The target is a flavodoxin from Bacteroidales: MSIAIRYFSKTGHMKRMADVVSAVTGVEAKDITYPISEPVDTLFLGSAVYYAGIDERMKEFIRSLDGSKVKNVICFSSAALLPSSYPQVRRLLEGHGIRVDEREFHCRGSFSLLHRGHPNDEDLMNLKEFVEGLNLQ

The starting design is an 89-residue minibinder: NKEDDKEMEKLLEAFKDVLTPEQLQILKELYEGAKKSPEAFQKVVDKLLKHMARKYKEAGSDEDYERLLKQVGAISFFFIFLDKVYNSQ

Predicted complex (target, then binder):
Amino acid sequence: MSIAIRYFSKTGHMKRMADVVSAVTGVEAKDITYPISEPVDTLFLGSAVYYAGIDERMKEFIRSLDGSKVKNVICFSSAALLPSSYPQVRRLLEGHGIRVDEREFHCRGSFSLLHRGHPNDEDLMNLKEFVEGLNLQ
Amino acid sequence: NKEDDKEMEKLLEAFKDVLTPEQLQILKELYEGAKKSPEAFQKVVDKLLKHMARKYKEAGSDEDYERLLKQVGAISFFFIFLDKVYNSQ
């Protein structure tokens, strides 16, 4: 099974989370400025929801994906007011020929007075366990 | 202070076409809770997060979802305002 990891991170939160996914899978995590150049079975997609949803640059990346390059997307996210980015990602990928896995990870991320210190070590441990539990070989 | 109260009311007025009356009331409660205690503030935060999670689950159409995202934007801006007020004490 071939794996890619892509993320967008303004504050470093998603990068720290992507590094966890990278450590578990053994696959280098790259930000969204790196296109998916060769077909993969699974793309781990790290997107935050702060302010008014997913950043426009991440939306552009998502819109560029298609089923000839990516078969399955597994979302991981941090969020302040909403629980996750998952529904927005799923909506953006409708009609792209890509399966959006219902196994998704989300946790809180600090924003203003909300969730100070998150994602914390416990959040990252939970993410590690989530990725390990997917049994990707 | 009085200037912060005026700015808060101005923001709520600006958001009245985006936020529901329930959401506007929660924002006012956040402002008042922040002045009272960390515990009072956190109770309102928990109320807000529960409300947002419910709205997220209930959103069934693209239109519902886009409206929710606009509300998230307004509420997020209000937290930036609160951060300025709270940290200027």

The site lies mostly on target loops: Y51 to I54, the largely hydrophobic stretch A80 to S84, and F111 to H115. Target K59, P87, Q88 and R91, in helices, and R108, in a strand, complete it. The binder faces this surface with its third and fourth helices. All structures and binding outcomes here come from computational prediction, not measurement.

Each mutant is made from the best design so far and compared with it, and its changes are discarded unless stated otherwise. Changed positions always belong to the binder. Changes come in pairs, so neither one alone can be assigned the outcome.

The first mutant changes A to R at position 53 in helix 3 and S to M at position 76 in helix 4. It is predicted to bind far worse. Binder S76 lies against target Y51 and F111, and methionine extends this contact to target Y50, L81 and L114. However, the arginine, replacing an alanine that only grazes target P83, brings a positive charge near target R108, and binder Y56 loses target L82. Charge repulsion or crowding may outweigh the added hydrophobic contact.

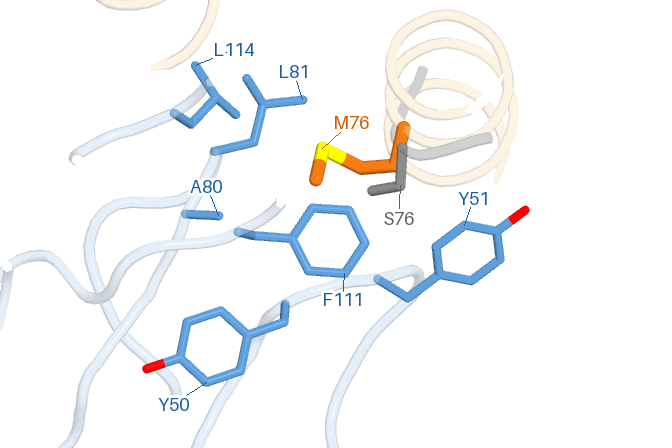
S to M at binder position 76 near target Y51, L81 and F111, with the old side chain gray, the new one orange and target residues blue. Throughout, dashed lines are the polar contacts of just the one model drawn; the text goes by what most predictions agree on, which may be fewer bonds.

Changing L to F at position 49 in helix 3 and Y to F at position 65 in helix 4 is computed to be strongly unfavorable. The ring at 49 keeps the leucine's contact with target L81 and adds L114 and H115, while the ring at 65 holds target Q88 and R91 but loses P87. The bulk at 49 may disturb the fit, although the contacts give no clear cause.

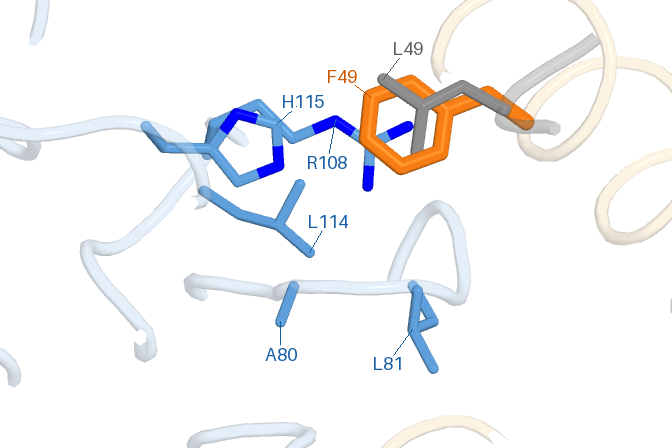
L to F at binder position 49, with target L81, L114 and H115.

With D to E at position 62 and L to E at position 69, both in helix 4, the next mutant underperforms in silico. Binder E62 retains the aspartate's salt bridge to target R91. Binder E69, replacing a leucine at the fringe of the interface, hydrogen bonds to target Q88 and also pairs with R91. The two carboxylates may be competing for one arginine.

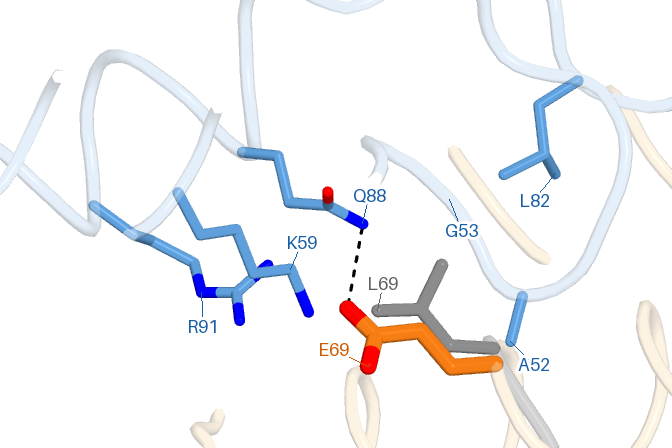
L to E at binder position 69, with target K59, Q88 and R91.

L to F at position 68 and F to Y at position 79, both in helix 4, are predicted to impair binding severely. Beforehand, binder L68 just reaches target L82, while F79 rests on target L114 and hydrogen bonds through its backbone to S112. The mutant cannot be placed reliably on the target, so its contacts offer no explanation.

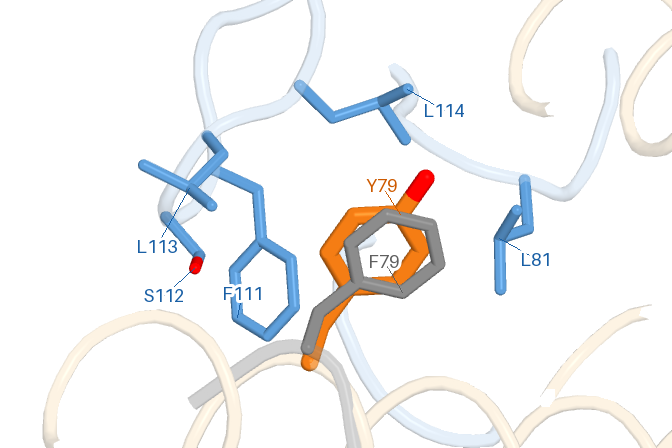
F to Y at binder position 79, with target S112, L113 and L114.

A mutant with Y to W at position 56 in helix 3 and L to Y at position 69 is predicted to bind worse. Tryptophan covers target L82, P83 and P87 as tyrosine does, but gives up the hydrogen bond to the backbone of target S84. Binder Y69 gains contact with target A52, G53 and L82 and bonds to Q88, while binder I80 leaves target Y51. The added aromatic surface apparently does not make up for these losses.

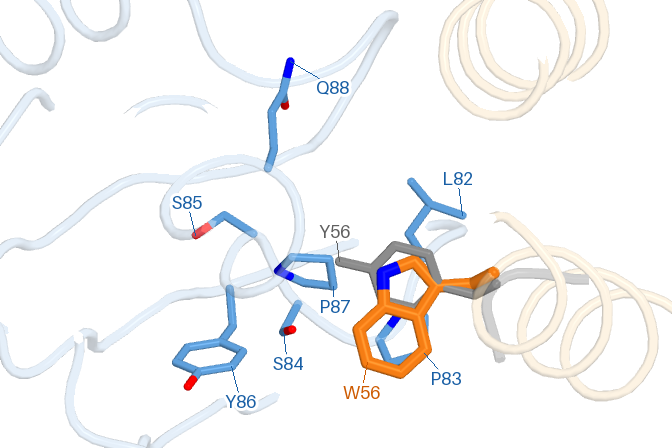
Y to W at binder position 56, with target L82, P83, S84 and P87.

Combining L to F at position 48 in helix 3 with I to S at position 80 in helix 4 is computed to be highly unfavorable. Either residue at 48 touches target L81, but neighboring binder L49 now loses it. The small, polar serine also abandons the isoleucine's contacts with target Y51 and F111. Poorer coverage of these hydrophobic side chains is a plausible cause.

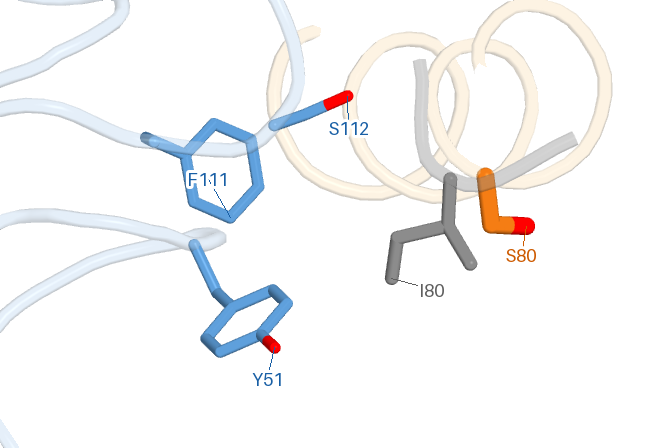
I to S at binder position 80, with target Y51 and F111.

The mutant carrying Y to L at position 56 and Y to P at position 65 underperforms in silico. Binder L56 keeps only target P83, and its side chain cannot hydrogen bond to S84. Proline keeps target R91 but uncovers P87 and Q88, and the salt bridge from binder D62 disappears. Proline may also distort helix 4.

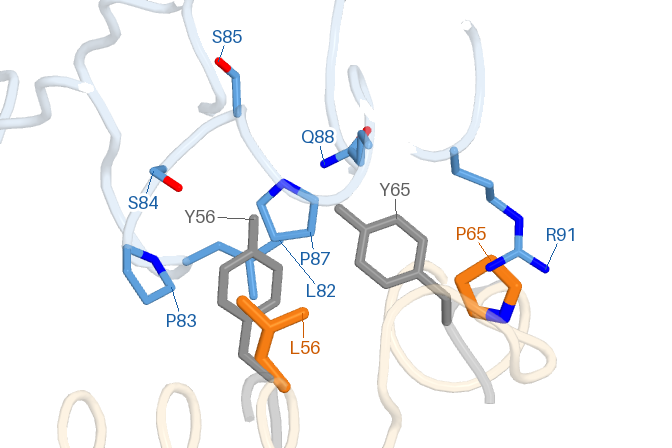
Y to L at binder position 56 and Y to P at 65, with target P83, S84, P87 and R91.

Y to W at position 65 with E to I at position 66 leaves predicted binding about the same. Tryptophan lies over target P87, Q88 and R91 just as tyrosine does, suggesting room for a larger ring. Neither residue at 66 makes lasting contact with the target.

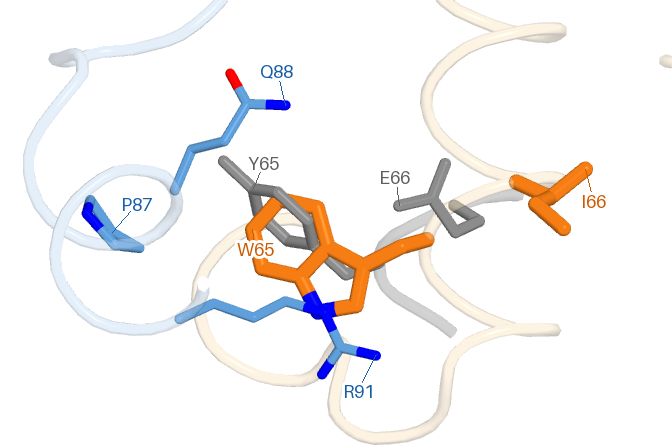
Y to W at binder position 65 and E to I at 66, with target P87, Q88 and R91.

When V changes to W at position 72 and D to V at position 83, both in helix 4, the design is predicted to bind much worse. Binder V72 originally sits against target L81 and L82, and D83 against target S112 and L113. No dependable arrangement emerges for the mutant. Tryptophan may be too large for the valine's space, but no modelled contacts confirm this.

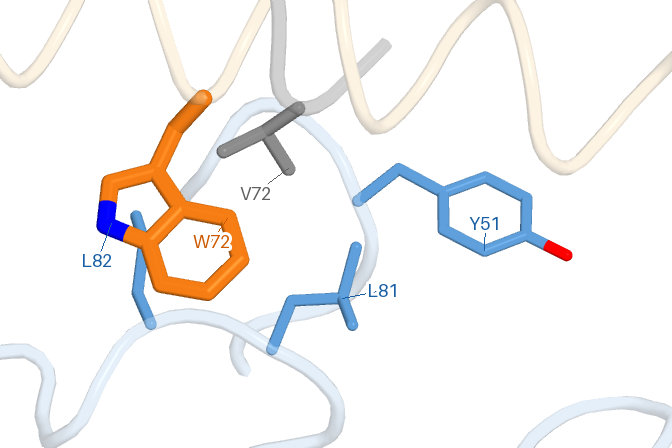
V to W at binder position 72, with target Y51, L81 and L82.

Introducing L to E at position 49 and Y to H at position 56 is predicted to impair binding greatly. Glutamate trades hydrophobic contact with target L81 for a hydrogen bond to H115. Histidine retains target P83 but loses L82, P87 and the S84 bond, and binder D83 slips off target L113. The new polar contact seems poor compensation.

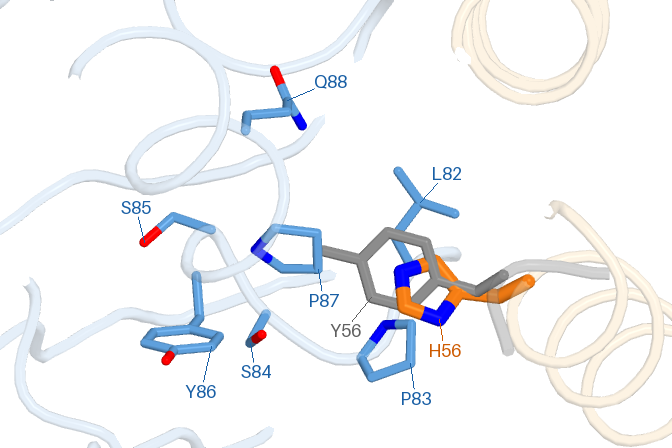
Y to H at binder position 56, with target L82, P83, S84 and P87.

L to M at position 49, paired with D to P at position 83, is computed to be unfavorable. Methionine touches target H115 instead of L81, and proline keeps target L113 but not S112. Binder Y56 also loses its S84 bond and binder I80 leaves target F111, suggesting a disturbance that spreads across both helices.

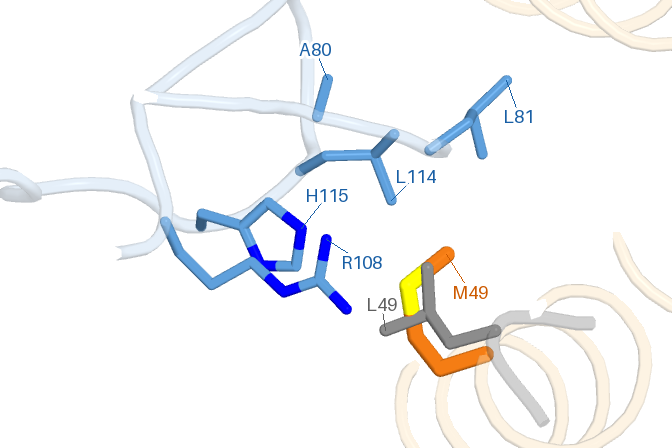
L to M at binder position 49, with target L81 and H115.

Another mutant changes L to Y at position 49 and L to Q at position 82 in helix 4, and it underperforms by a wide margin in silico. Tyrosine leaves target L81 for R108 and H115, and glutamine loses the leucine's faint contact with target L113. The binder shifts, forming new polar links that include a salt bridge from its D46 to target R108, but losing those to target S84 and R91. As with F, E and M, departing from leucine at 49 may compromise the fit around target L81.

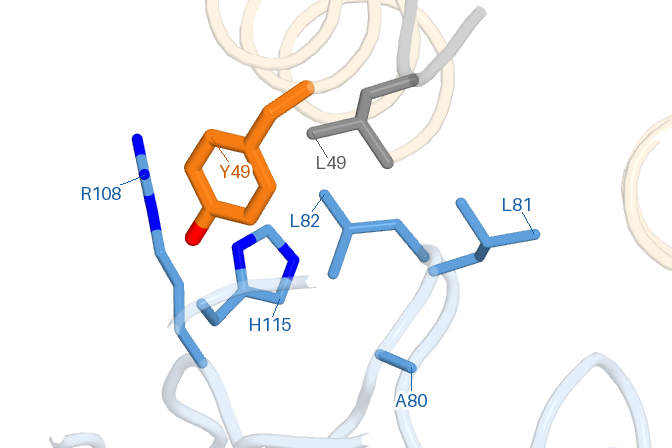
L to Y at binder position 49, with target L81, R108 and H115.

With M to Q at position 52 in helix 3 and Y to N at position 56, the binder is predicted to bind worse. The methionine's light contact with target L81 and L82 vanishes. Asparagine touches only target P83 and is probably too short to bond to S84. Binder L49 and D83 also lose target L81 and L113, respectively.

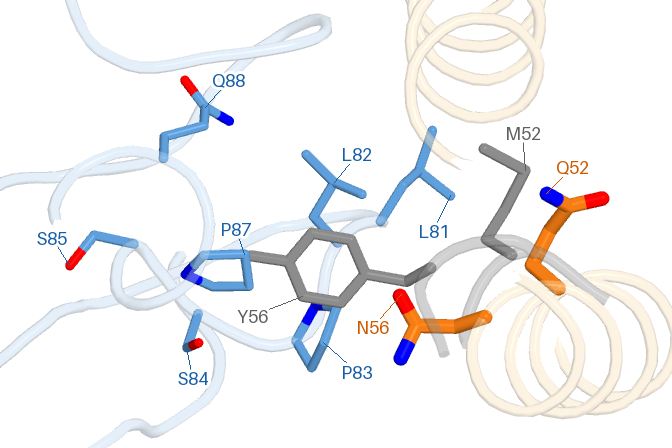
Y to N at binder position 56 and M to Q at 52, with target L81, L82, P83 and S84.

A to V at position 53 and V to L at position 72 together are computed to be very unfavorable. Valine at 53, like alanine, only brushes target P83. Leucine at 72 keeps target L82 but exchanges L81 for A52. Binder I75 loses target L81, I80 loses target F111, and the S84 bond breaks, as though the extra bulk pries the helices away.

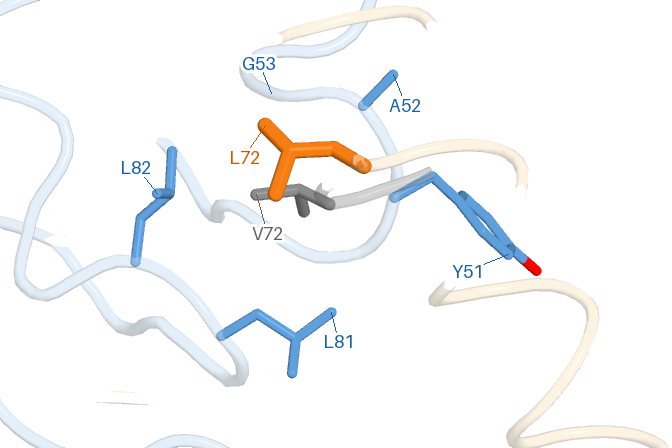
V to L at binder position 72, with target A52, L81 and L82.

The mutant with Y to F at position 65 and D to E at position 83 outperforms in silico. Phenylalanine preserves contact with target P87, Q88 and R91, so the hydroxyl appears dispensable, and glutamate stays against target S112 and L113. Binder I80 loses target Y51 and F111, and the contacts do not explain the gain. The earlier setback with F65 may therefore owe more to its companion, F49. Both changes are carried forward in the new best design so far.

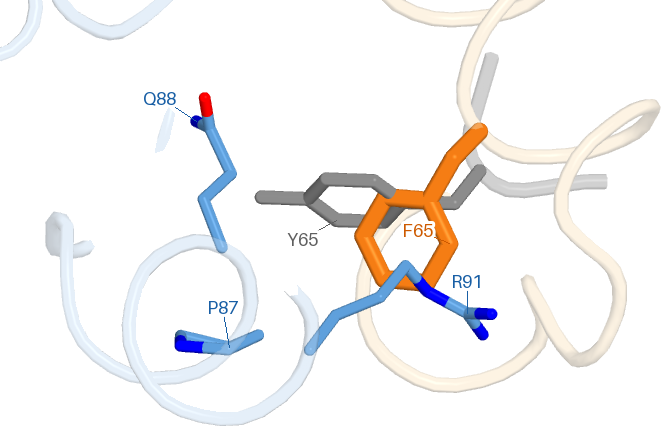
Y to F at binder position 65, with target P87, Q88 and R91.

G to R at position 60, in the loop before helix 4, and E to K at position 83 are computed to be roughly neutral. The glycine's backbone hydrogen bond to target R91 is lost, and arginine finds no stable partner. Lysine touches target S112 and L113 as glutamate does, suggesting that the sign of the charge matters little here.

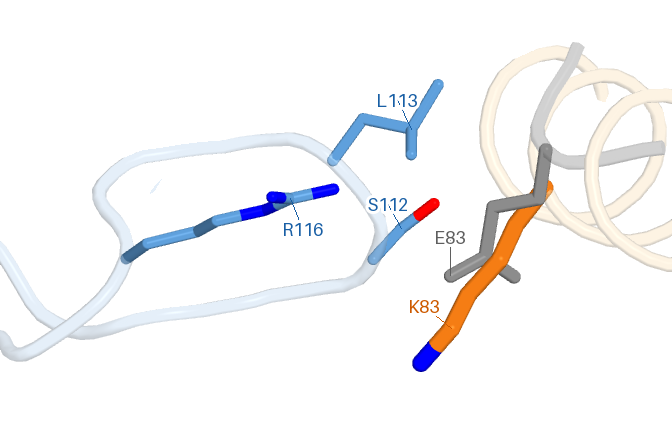
E to K at binder position 83, with target S112, L113 and R116.

Y to Q at position 56 and L to E at position 69 are predicted to improve binding. Glutamine loses a hydrogen bond that the tyrosine makes to target Q88 in this background, but keeps L82, P83, P87 and the S84 backbone bond, which W, L, H and N all lose. Where leucine touches target Q88, glutamate lies against A52 and G53 and forms a salt bridge with K59. Unlike in the earlier E69 mutant, it has a positive partner of its own, which may help. Binder L49, A53 and L68 also settle against target R108, P83 and L82, respectively. Both changes are kept.

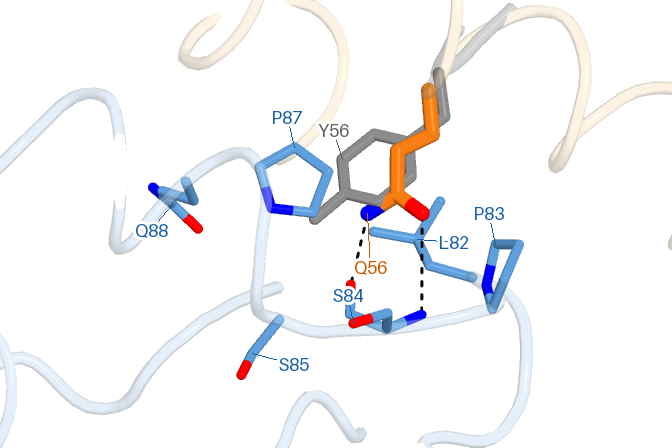
Y to Q at binder position 56, with target L82, P83, S84 and P87.

Changing V to I at position 45 in helix 3 and L to I at position 68 makes little difference to predicted binding. The isoleucines maintain the existing contacts with target L114 and L82, respectively, while binder E69 loses target G53. Both sites appear to tolerate these similar aliphatic side chains.

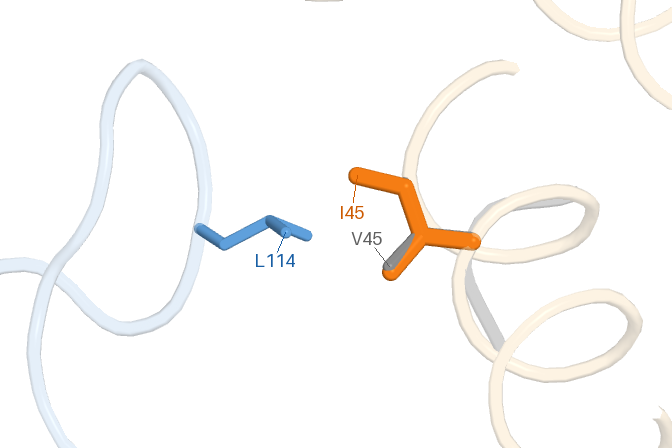
V to I at binder position 45, with target L114.

The best design overall carries Q56, F65, E69 and E83. It has a confidently modelled interface and is predicted to bind far better than the start: NKEDDKEMEKLLEAFKDVLTPEQLQILKELYEGAKKSPEAFQKVVDKLLKHMARKQKEAGSDEDFERLEKQVGAISFFFIFLEKVYNSQ

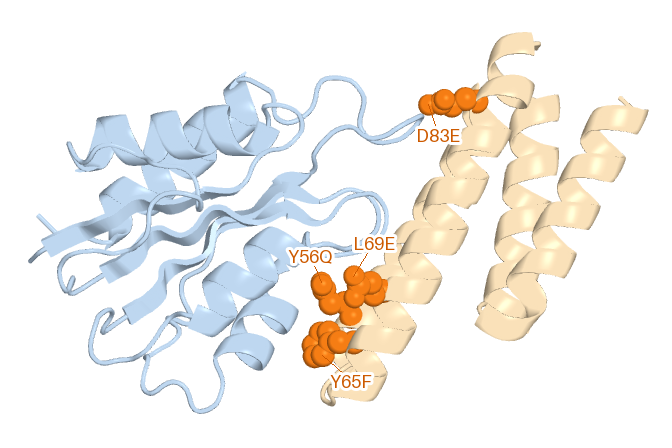
The whole final complex, with the target pale blue, the binder pale orange and side chains that differ from the start as orange spheres.

For this target, the predictions favor a close-fitting aliphatic surface around target L81 and L82, supplied by binder L48, L49, M52, L68, V72 and I75. Binder F41, V45, F79 and Y86 cover target L113 and L114, and a small S76 meets target Y51 and F111. Position 56 does best with a side chain that spans target L82, P83 and P87 while hydrogen bonding to the S84 backbone, as glutamine and tyrosine do. Position 65 suits an aromatic ring over target P87, Q88 and R91, and position 83 accepts a long polar side chain of either charge. Acidic residues are favored when each has its own partner, binder D62 with target R91 and binder E69 with target K59.

With the caution that every change was tested in a pair, the predictions argue against replacing L49, adding bulk at binder positions 48, 53, 72 or 76, placing positive charge near target R108, or putting proline into helix 4.